Designing a nanobody against a CENP-V/GFA domain protein

The target is a CENP-V/GFA domain-containing protein from Ferrimonas marina: MLISCHCGRVRVRFPHWPKRLTHCNCSICRRYASLWGYFTYSSLEIDGQEHLQTYVWGDRQIAFCHCRHCGCVTHYRPEPDCPDGRAAVNFQMAESAQVADIPVRRFDGADSWRYLD

The starting binder is a 126-residue nanobody: QVQLVESGGGLVQAGDSLRLSCAASGRDFSRYAMGWFRQALGKEREFVAVIGGSDGRTYYTDSVKGRFTISRDNAKNTVYLQMNSLKPEDTAVYYCARFVPRPGHDISDPNDYDYWGQGTQVTVSS

The two are predicted to dock like this:
Amino acid sequence: MLISCHCGRVRVRFPHWPKRLTHCNCSICRRYASLWGYFTYSSLEIDGQEHLQTYVWGDRQIAFCHCRHCGCVTHYRPEPDCPDGRAAVNFQMAESAQVADIPVRRFDGADSWRYLD
Amino acid sequence: QVQLVESGGGLVQAGDSLRLSCAASGRDFSRYAMGWFRQALGKEREFVAVIGGSDGRTYYTDSVKGRFTISRDNAKNTVYLQMNSLKPEDTAVYYCARFVPRPGHDISDPNDYDYWGQGTQVTVSS
């Protein structure tokens, strides 16, 4: 399965559609308006990595990645880089029909660090 | 590798206090959240409390709010659980665990913690 940033320069291939997506309300996720699907980082194939820039903050445990040309947040990965660690793909990059039937869970990253539903 | 070693458990009477300690090995202790879980006989491991690394934010399960206090000493790589006003229903094995805060990592889900201690028994008699 393959999805991309808006300009097509960064392409993310993943092994299966996630069974659930996560909407997080923390300060950075709400600004990105992101919709996370989780994978082992090594299970992802990412083309166009030369077009990525990263942002790391807080406890500096993950790096958020975006296309430097179109600005699209494509995924986040473990920081430092760890192939066995959990990564997240931003499923706002998918067509609406591709994700329409995938349940979305709300995660309270801003306060309780818990799923609300 | 990280090792977590709990201590301070024991047998006490209802209303007593007890302080648990968890010594962590490894580097960068202050970058990680640390939590306490407990498991009573015949029950699933349940969340008790967590303390953040850099921001020091704390969260507690409802049944312990106002009675238990989680704290940490980053210079000693140690997290503590001060348990006051103990009740027989607090009887359990208490586990220390390490947590990496990120979107979708739920503090109440044991599967979202990457390292665990061996546990220390707390028994509260009526």

The site spans the target's strands around Tyr38, Ile62, Tyr76 and Arg86, a loop from Trp57 to Gln61, and a stretch from Ala110 to Tyr115. The nanobody meets it with all three CDR loops, chiefly CDR3. Residues are numbered sequentially along each chain, not by an antibody scheme. All structures and binding outcomes here come from computation, and none has been measured. Each mutant is built on, and compared with, the current lead, meaning the best design so far.

Q: What does R102M/I107F/S108N do to the starting nanobody?

A: It is predicted to destabilize the complex greatly. Beforehand, binder Arg102 rests against target Ile62 and hydrogen-bonds to the backbone of Arg86. Binder Ile107 pairs backbone to backbone with target Trp113 and lies against Trp113 and Arg114, while binder Ser108 only grazes Arg114. The mutant cannot be placed reliably, so its contacts are unknown and no single substitution can be blamed.

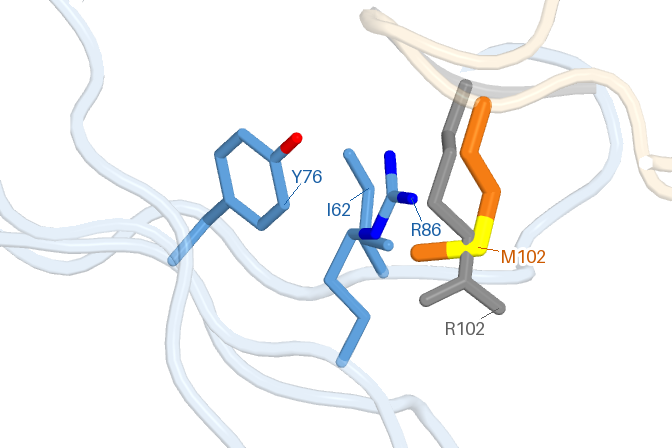
R102M is shown near target Ile62, Tyr76 and Arg86, with the old side chain gray, the new one orange and the target's residues blue. These views use one predicted model apiece and draw its polar contacts as dashes; only those that persist from model to model count as bonds in the text.

Q: How does D28N/G52L/R102A fare?

A: The modelled interface improves, and this mutant becomes the current lead. In CDR2, Leu52 settles against target Trp113, which glycine hardly reached, although binder Arg57 loses its hold on that ring. Binder Ala102 gives up arginine's hydrogen bond but touches both Ile62 and Tyr76 of the target, and neighboring Pro101 now meets target Asp59. Binder position 28 makes no lasting contact either way. Better nonpolar fit is a plausible reason, but the credit belongs to the set.

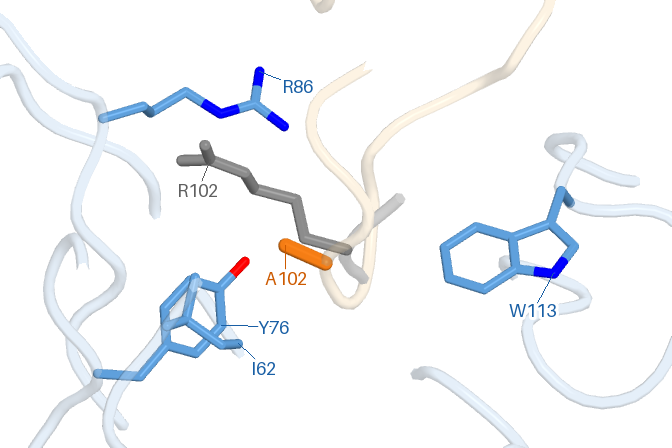
R102A is shown with target Ile62, Tyr76, Arg86 and Trp113.

Q: What follows from Y32D/Y59T/P101E?

A: The modelled interface deteriorates. Binder Tyr32 lay against target Gln61, and binder Tyr59 covered target Ser112 and Trp113 while hydrogen-bonding to the backbone of Asp111. Their shorter replacements hardly reach the target. Binder Glu101 puts a negative charge beside target Asp59, and binder Ser54 loses its hydrogen bonds to that aspartate. Lost aromatic surface and charge repulsion may both contribute.

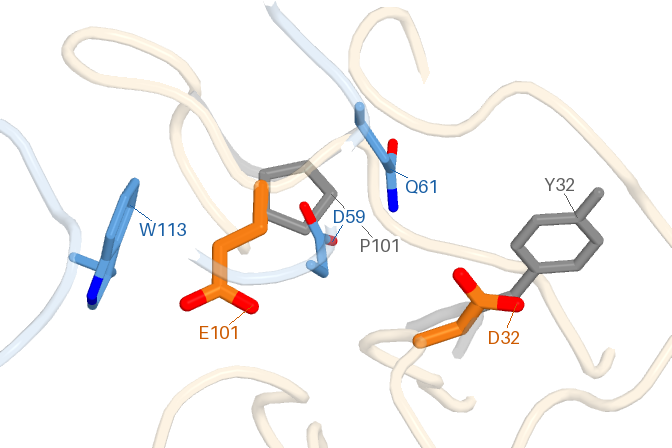
P101E and Y32D appear with target Asp59, Gln61 and Trp113.

Q: What about D112N, in CDR3?

A: This substitution is predicted to stabilize the complex, and it is carried forward. Binder Asp112 formed a salt bridge with target Arg86, and Asn112 makes a neutral hydrogen bond to the same residue. That exchange does not by itself explain the gain. One possibility is that the amide keeps a polar partnership while costing less to strip of water.

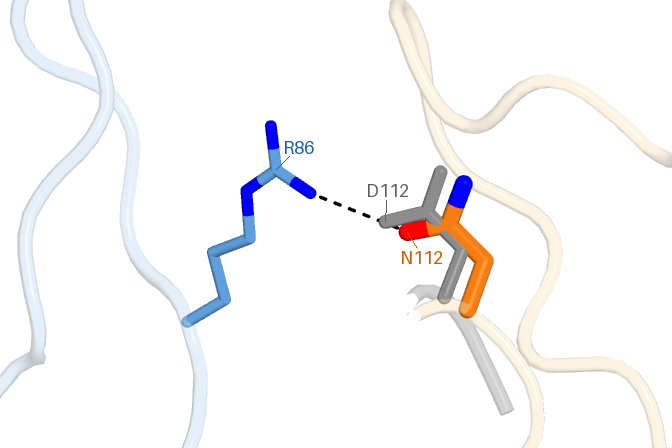
D112N is drawn beside target Arg86.

Q: How does the complex respond to P101I/A102S/D106N?

A: A large destabilization is predicted. Binder Ile101 keeps proline's partners, target Asp59, Gln61 and Trp113, and binder Ser102 hydrogen-bonds to target Tyr76. The conspicuous loss is at binder position 106. Aspartate lay along target Arg114 and Tyr115, with a salt bridge to the former and a hydrogen bond to the latter's backbone, whereas asparagine only brushes them. Binder Ser108 also lets go of Arg114. The missing charge is a likely contributor, though it is not tested alone.

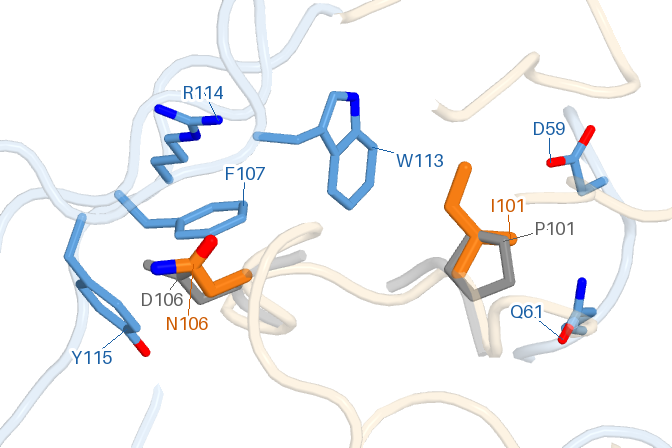
P101I and D106N are shown with target Asp59, Gln61, Phe107, Trp113, Arg114 and Tyr115.

Q: What happens with F99V/G104F?

A: The modelled interface deteriorates sharply. In the current lead, binder Phe99 leans on target Trp113, and the backbone of binder Gly104 hydrogen-bonds to target Tyr115. No trustworthy pose emerges for the mutant. Valine offers less surface to the tryptophan, and phenylalanine demands room that glycine never needed, but either explanation is conjecture.

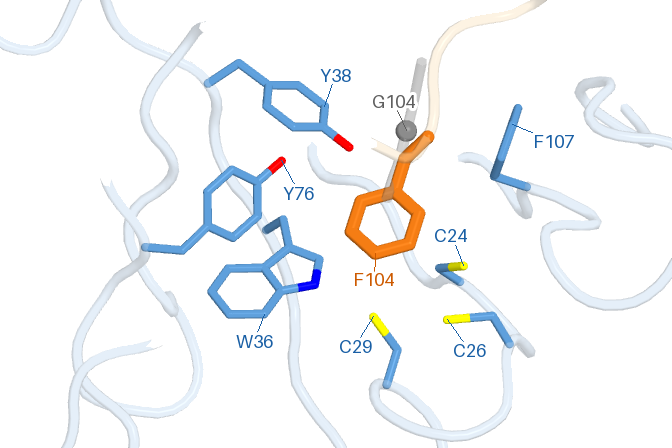
G104F is shown among target Cys24, Cys26, Cys29, Trp36, Tyr38, Tyr76 and Phe107.

Q: And R57P/P103T/G104R?

A: These substitutions are predicted to destabilize the complex severely. Binder Arg57 had a salt bridge to target Asp111. Binder Pro103 nestled among target Cys24, Cys29, Phe64 and Tyr76, its backbone hydrogen-bonded to Tyr38 and Tyr76, next to the link from binder Gly104 to target Tyr115. The mutant's placement is too uncertain to read. Changing a rigid proline and a flexible glycine together could well reshape the tip of CDR3.

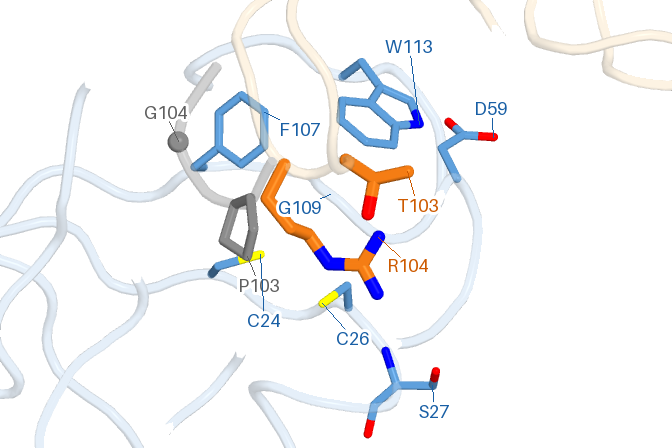
P103T and G104R, laid onto the earlier design's pose, are shown with target Cys24, Cys26, Asp59, Phe107 and Trp113.

Q: Where does D55T/P101L take the design?

A: The modelled interface improves, making this the current lead. Binder position 55 has no persistent contact before or after. Binder Leu101 retains target Asp59 and Trp113 and trades Gln61 for Trp57, an aromatic surface well suited to leucine. Binder Pro103 reaches Trp57 too, binder Tyr32 meets target Gln61, and binder Arg57 hydrogen-bonds to the backbone of target Asp111. The contacts point toward leucine, although the substitutions are not separated.

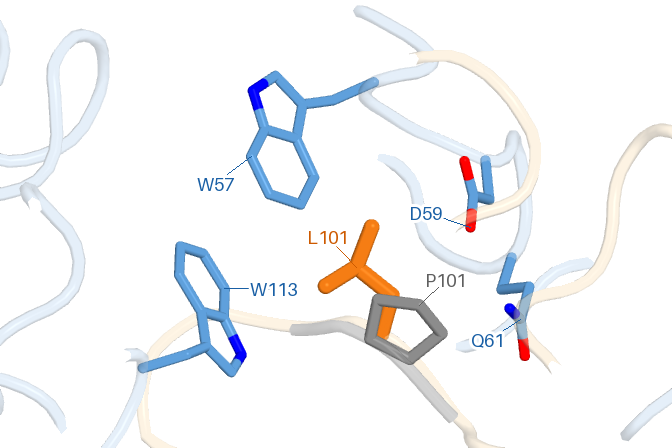
P101L is shown with target Trp57, Asp59, Gln61 and Trp113.

Q: What is the effect of G53A/H105L?

A: Predicted stability is about the same, and the current lead stays. Binder Ala53 preserves glycine's backbone hydrogen bond to target Asp59. Binder Leu105, like histidine, rests on target Arg86 and bonds through its backbone to Trp113, and it adds contact with Tyr38. Meanwhile, binder Leu101 and Pro103 slip off target Trp57. Gains and losses may cancel, and backbone bonds can survive a change of side chain.

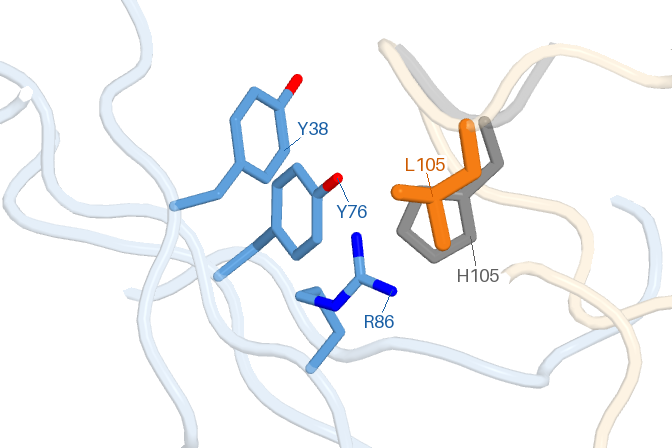
H105L is drawn with target Tyr38, Tyr76 and Arg86.

Q: What does S54R do in CDR2?

A: The modelled interface holds roughly level, so the substitution is not kept. Binder Ser54 hydrogen-bonds to target Asp59 through both side chain and backbone, while Arg54 merely skims Gly58 and Asp59. A nearby opposite charge evidently does not guarantee a salt bridge. The contacts leave unexplained why losing serine's bonds costs so little.

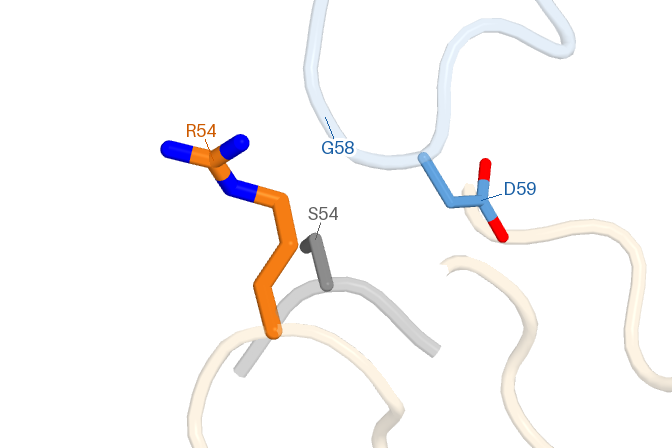
S54R is shown beside target Gly58 and Asp59.

Q: How does R31D/A102M compare?

A: It is predicted to destabilize the complex markedly. Despite their like charges, binder Arg31 lay against target Arg60 and hydrogen-bonded to its backbone. Asp31 loses those contacts and only grazes target Asp59 and Gln61. Binder Met102 adds target Arg86 to alanine's partners, but binder Leu101 and Pro103 leave target Trp57, and Pro103 also leaves Phe64. The longer side chain may be pushing the loop out of its seat.

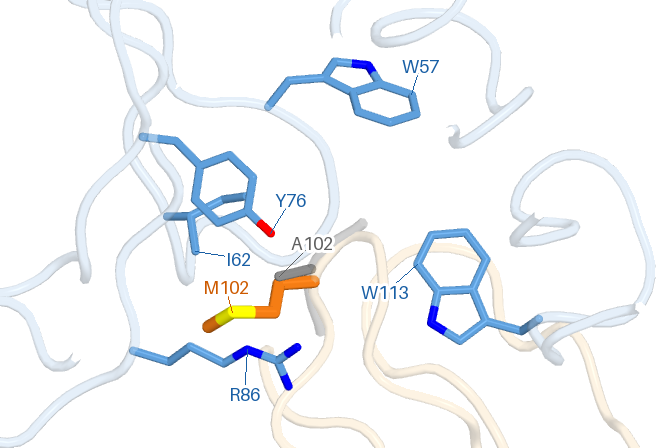
A102M is shown with target Trp57, Ile62, Tyr76, Arg86 and Trp113.

Q: What comes of A102L/D106M?

A: Here the modelled interface deteriorates greatly. Binder Leu102 touches target Ile62, Tyr76 and Arg86. Binder Met106 still lies along target Arg114 and Tyr115, but cannot make aspartate's hydrogen bond to the Tyr115 backbone. In CDR2, Arg57 loses its bond to the backbone of target Asp111, and Tyr59 lifts off target Ser112 and Trp113. Added nonpolar bulk seems a poor exchange for the earlier fit, whichever substitution matters more.

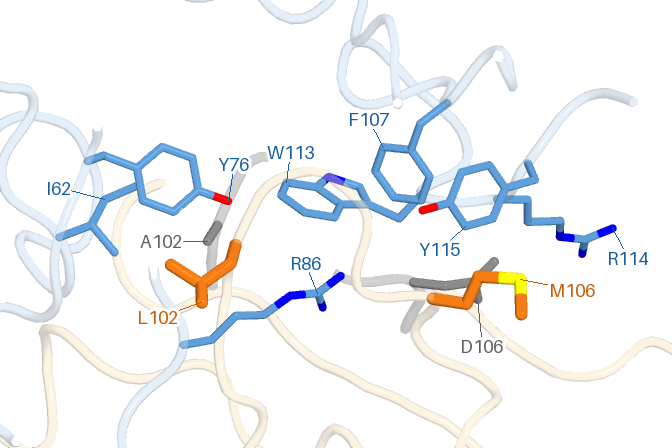
D106M and A102L appear with target Ile62, Tyr76, Arg86, Phe107, Arg114 and Tyr115.

Q: What does G104Y do by itself?

A: A large loss of stability is predicted. Binder Tyr104 reaches target Cys24, Cys26, Cys29, Ile62, Tyr76 and Phe107, and its backbone bonds to Arg86 instead of Tyr115. The pose shifts, however, and binder Tyr32 loses target Gln61 while binder Ser54 loses its backbone bond to target Asp59. The ring apparently finds room only by displacing the nanobody, so its extensive contacts are no sign of a better design.

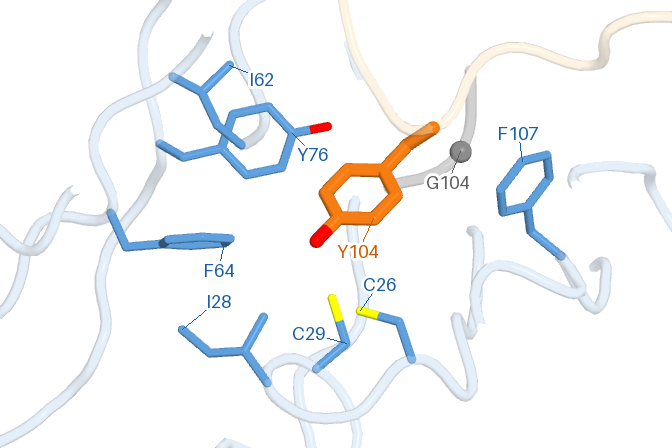
G104Y is shown among target Cys26, Cys29, Ile62, Phe64, Tyr76 and Phe107.

Q: And A102M on its own?

A: The modelled interface deteriorates. Binder Met102 touches target Ile62 and Tyr76 just as alanine does, yet binder Leu101 and Pro103 again lose target Trp57, and Pro103 loses Phe64. Methionine alone therefore reproduces the disturbance seen with R31D/A102M, supporting the idea that position 102 needs to be small. The earlier pair fared worse still, which suggests that R31D carries its own cost.

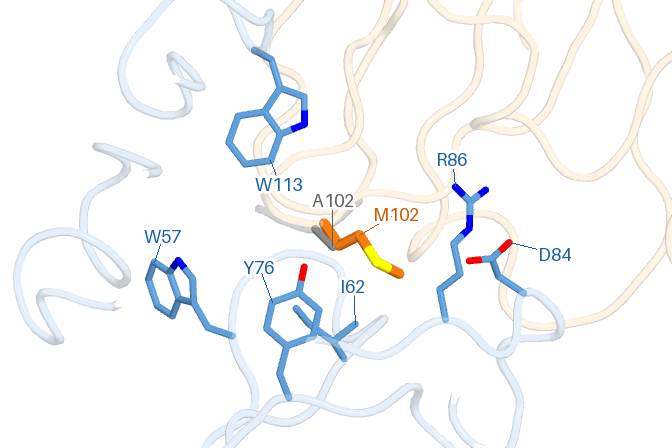
A102M is drawn with target Trp57, Ile62, Tyr76, Asp84, Arg86 and Trp113.

Q: What is the result of G104A?

A: This substitution is predicted to destabilize the complex. Binder Ala104 touches target Thr22, Tyr38, Phe107 and Tyr115, but glycine's backbone hydrogen bond to Tyr115 is gone. Every mutant that replaces this glycine fares worse, even with just a methyl group. The loop probably needs either the close approach or the backbone shape that glycine allows.

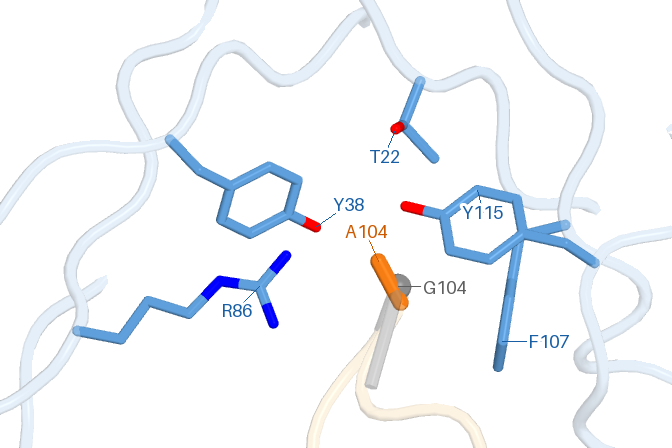
G104A is shown with target Thr22, Tyr38, Arg86, Phe107 and Tyr115.

The best design overall carries D28N/G52L/D55T/P101L/R102A/D112N. It is predicted to form a far more stable complex than the starting nanobody, and its interface is modelled with confidence.

Its sequence is: QVQLVESGGGLVQAGDSLRLSCAASGRNFSRYAMGWFRQALGKEREFVAVILGSTGRTYYTDSVKGRFTISRDNAKNTVYLQMNSLKPEDTAVYYCARFVLAPGHDISDPNNYDYWGQGTQVTVSS

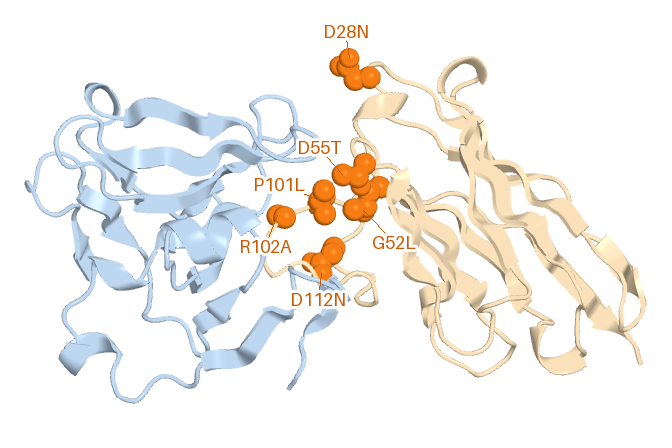
The whole final complex is shown with the target pale blue, the binder pale orange and the side chains that differ from the start as orange spheres.

What does this target want from a binder? The predictions favor a closely fitted CDR3 tip: leucine at 101 against target Trp57 and Trp113, a small alanine at 102 beside Ile62 and Tyr76, proline at 103 in the pocket lined by cysteines and aromatic rings, and glycine at 104 bonded to Tyr115. Binder Asp106 and Ile107 continue the hydrogen bonding along target Trp113 to Tyr115, and neutral asparagine is preferred to aspartate at binder position 112, opposite target Arg86.

Around that core, the modelled designs do best with binder Phe99 and Tyr59 on target Trp113, Tyr32 on target Gln61, and arginines at 31 and 57 reaching target Arg60 and Asp111. These, like Leu52 and several CDR3 preferences, rest on grouped substitutions and are less certain. Binder positions 53, 54 and 105 appear more tolerant. The predictions argue most clearly against a side chain at 104 or bulk at 102, and more tentatively against negative charge near target Asp59 or giving up binder Asp106.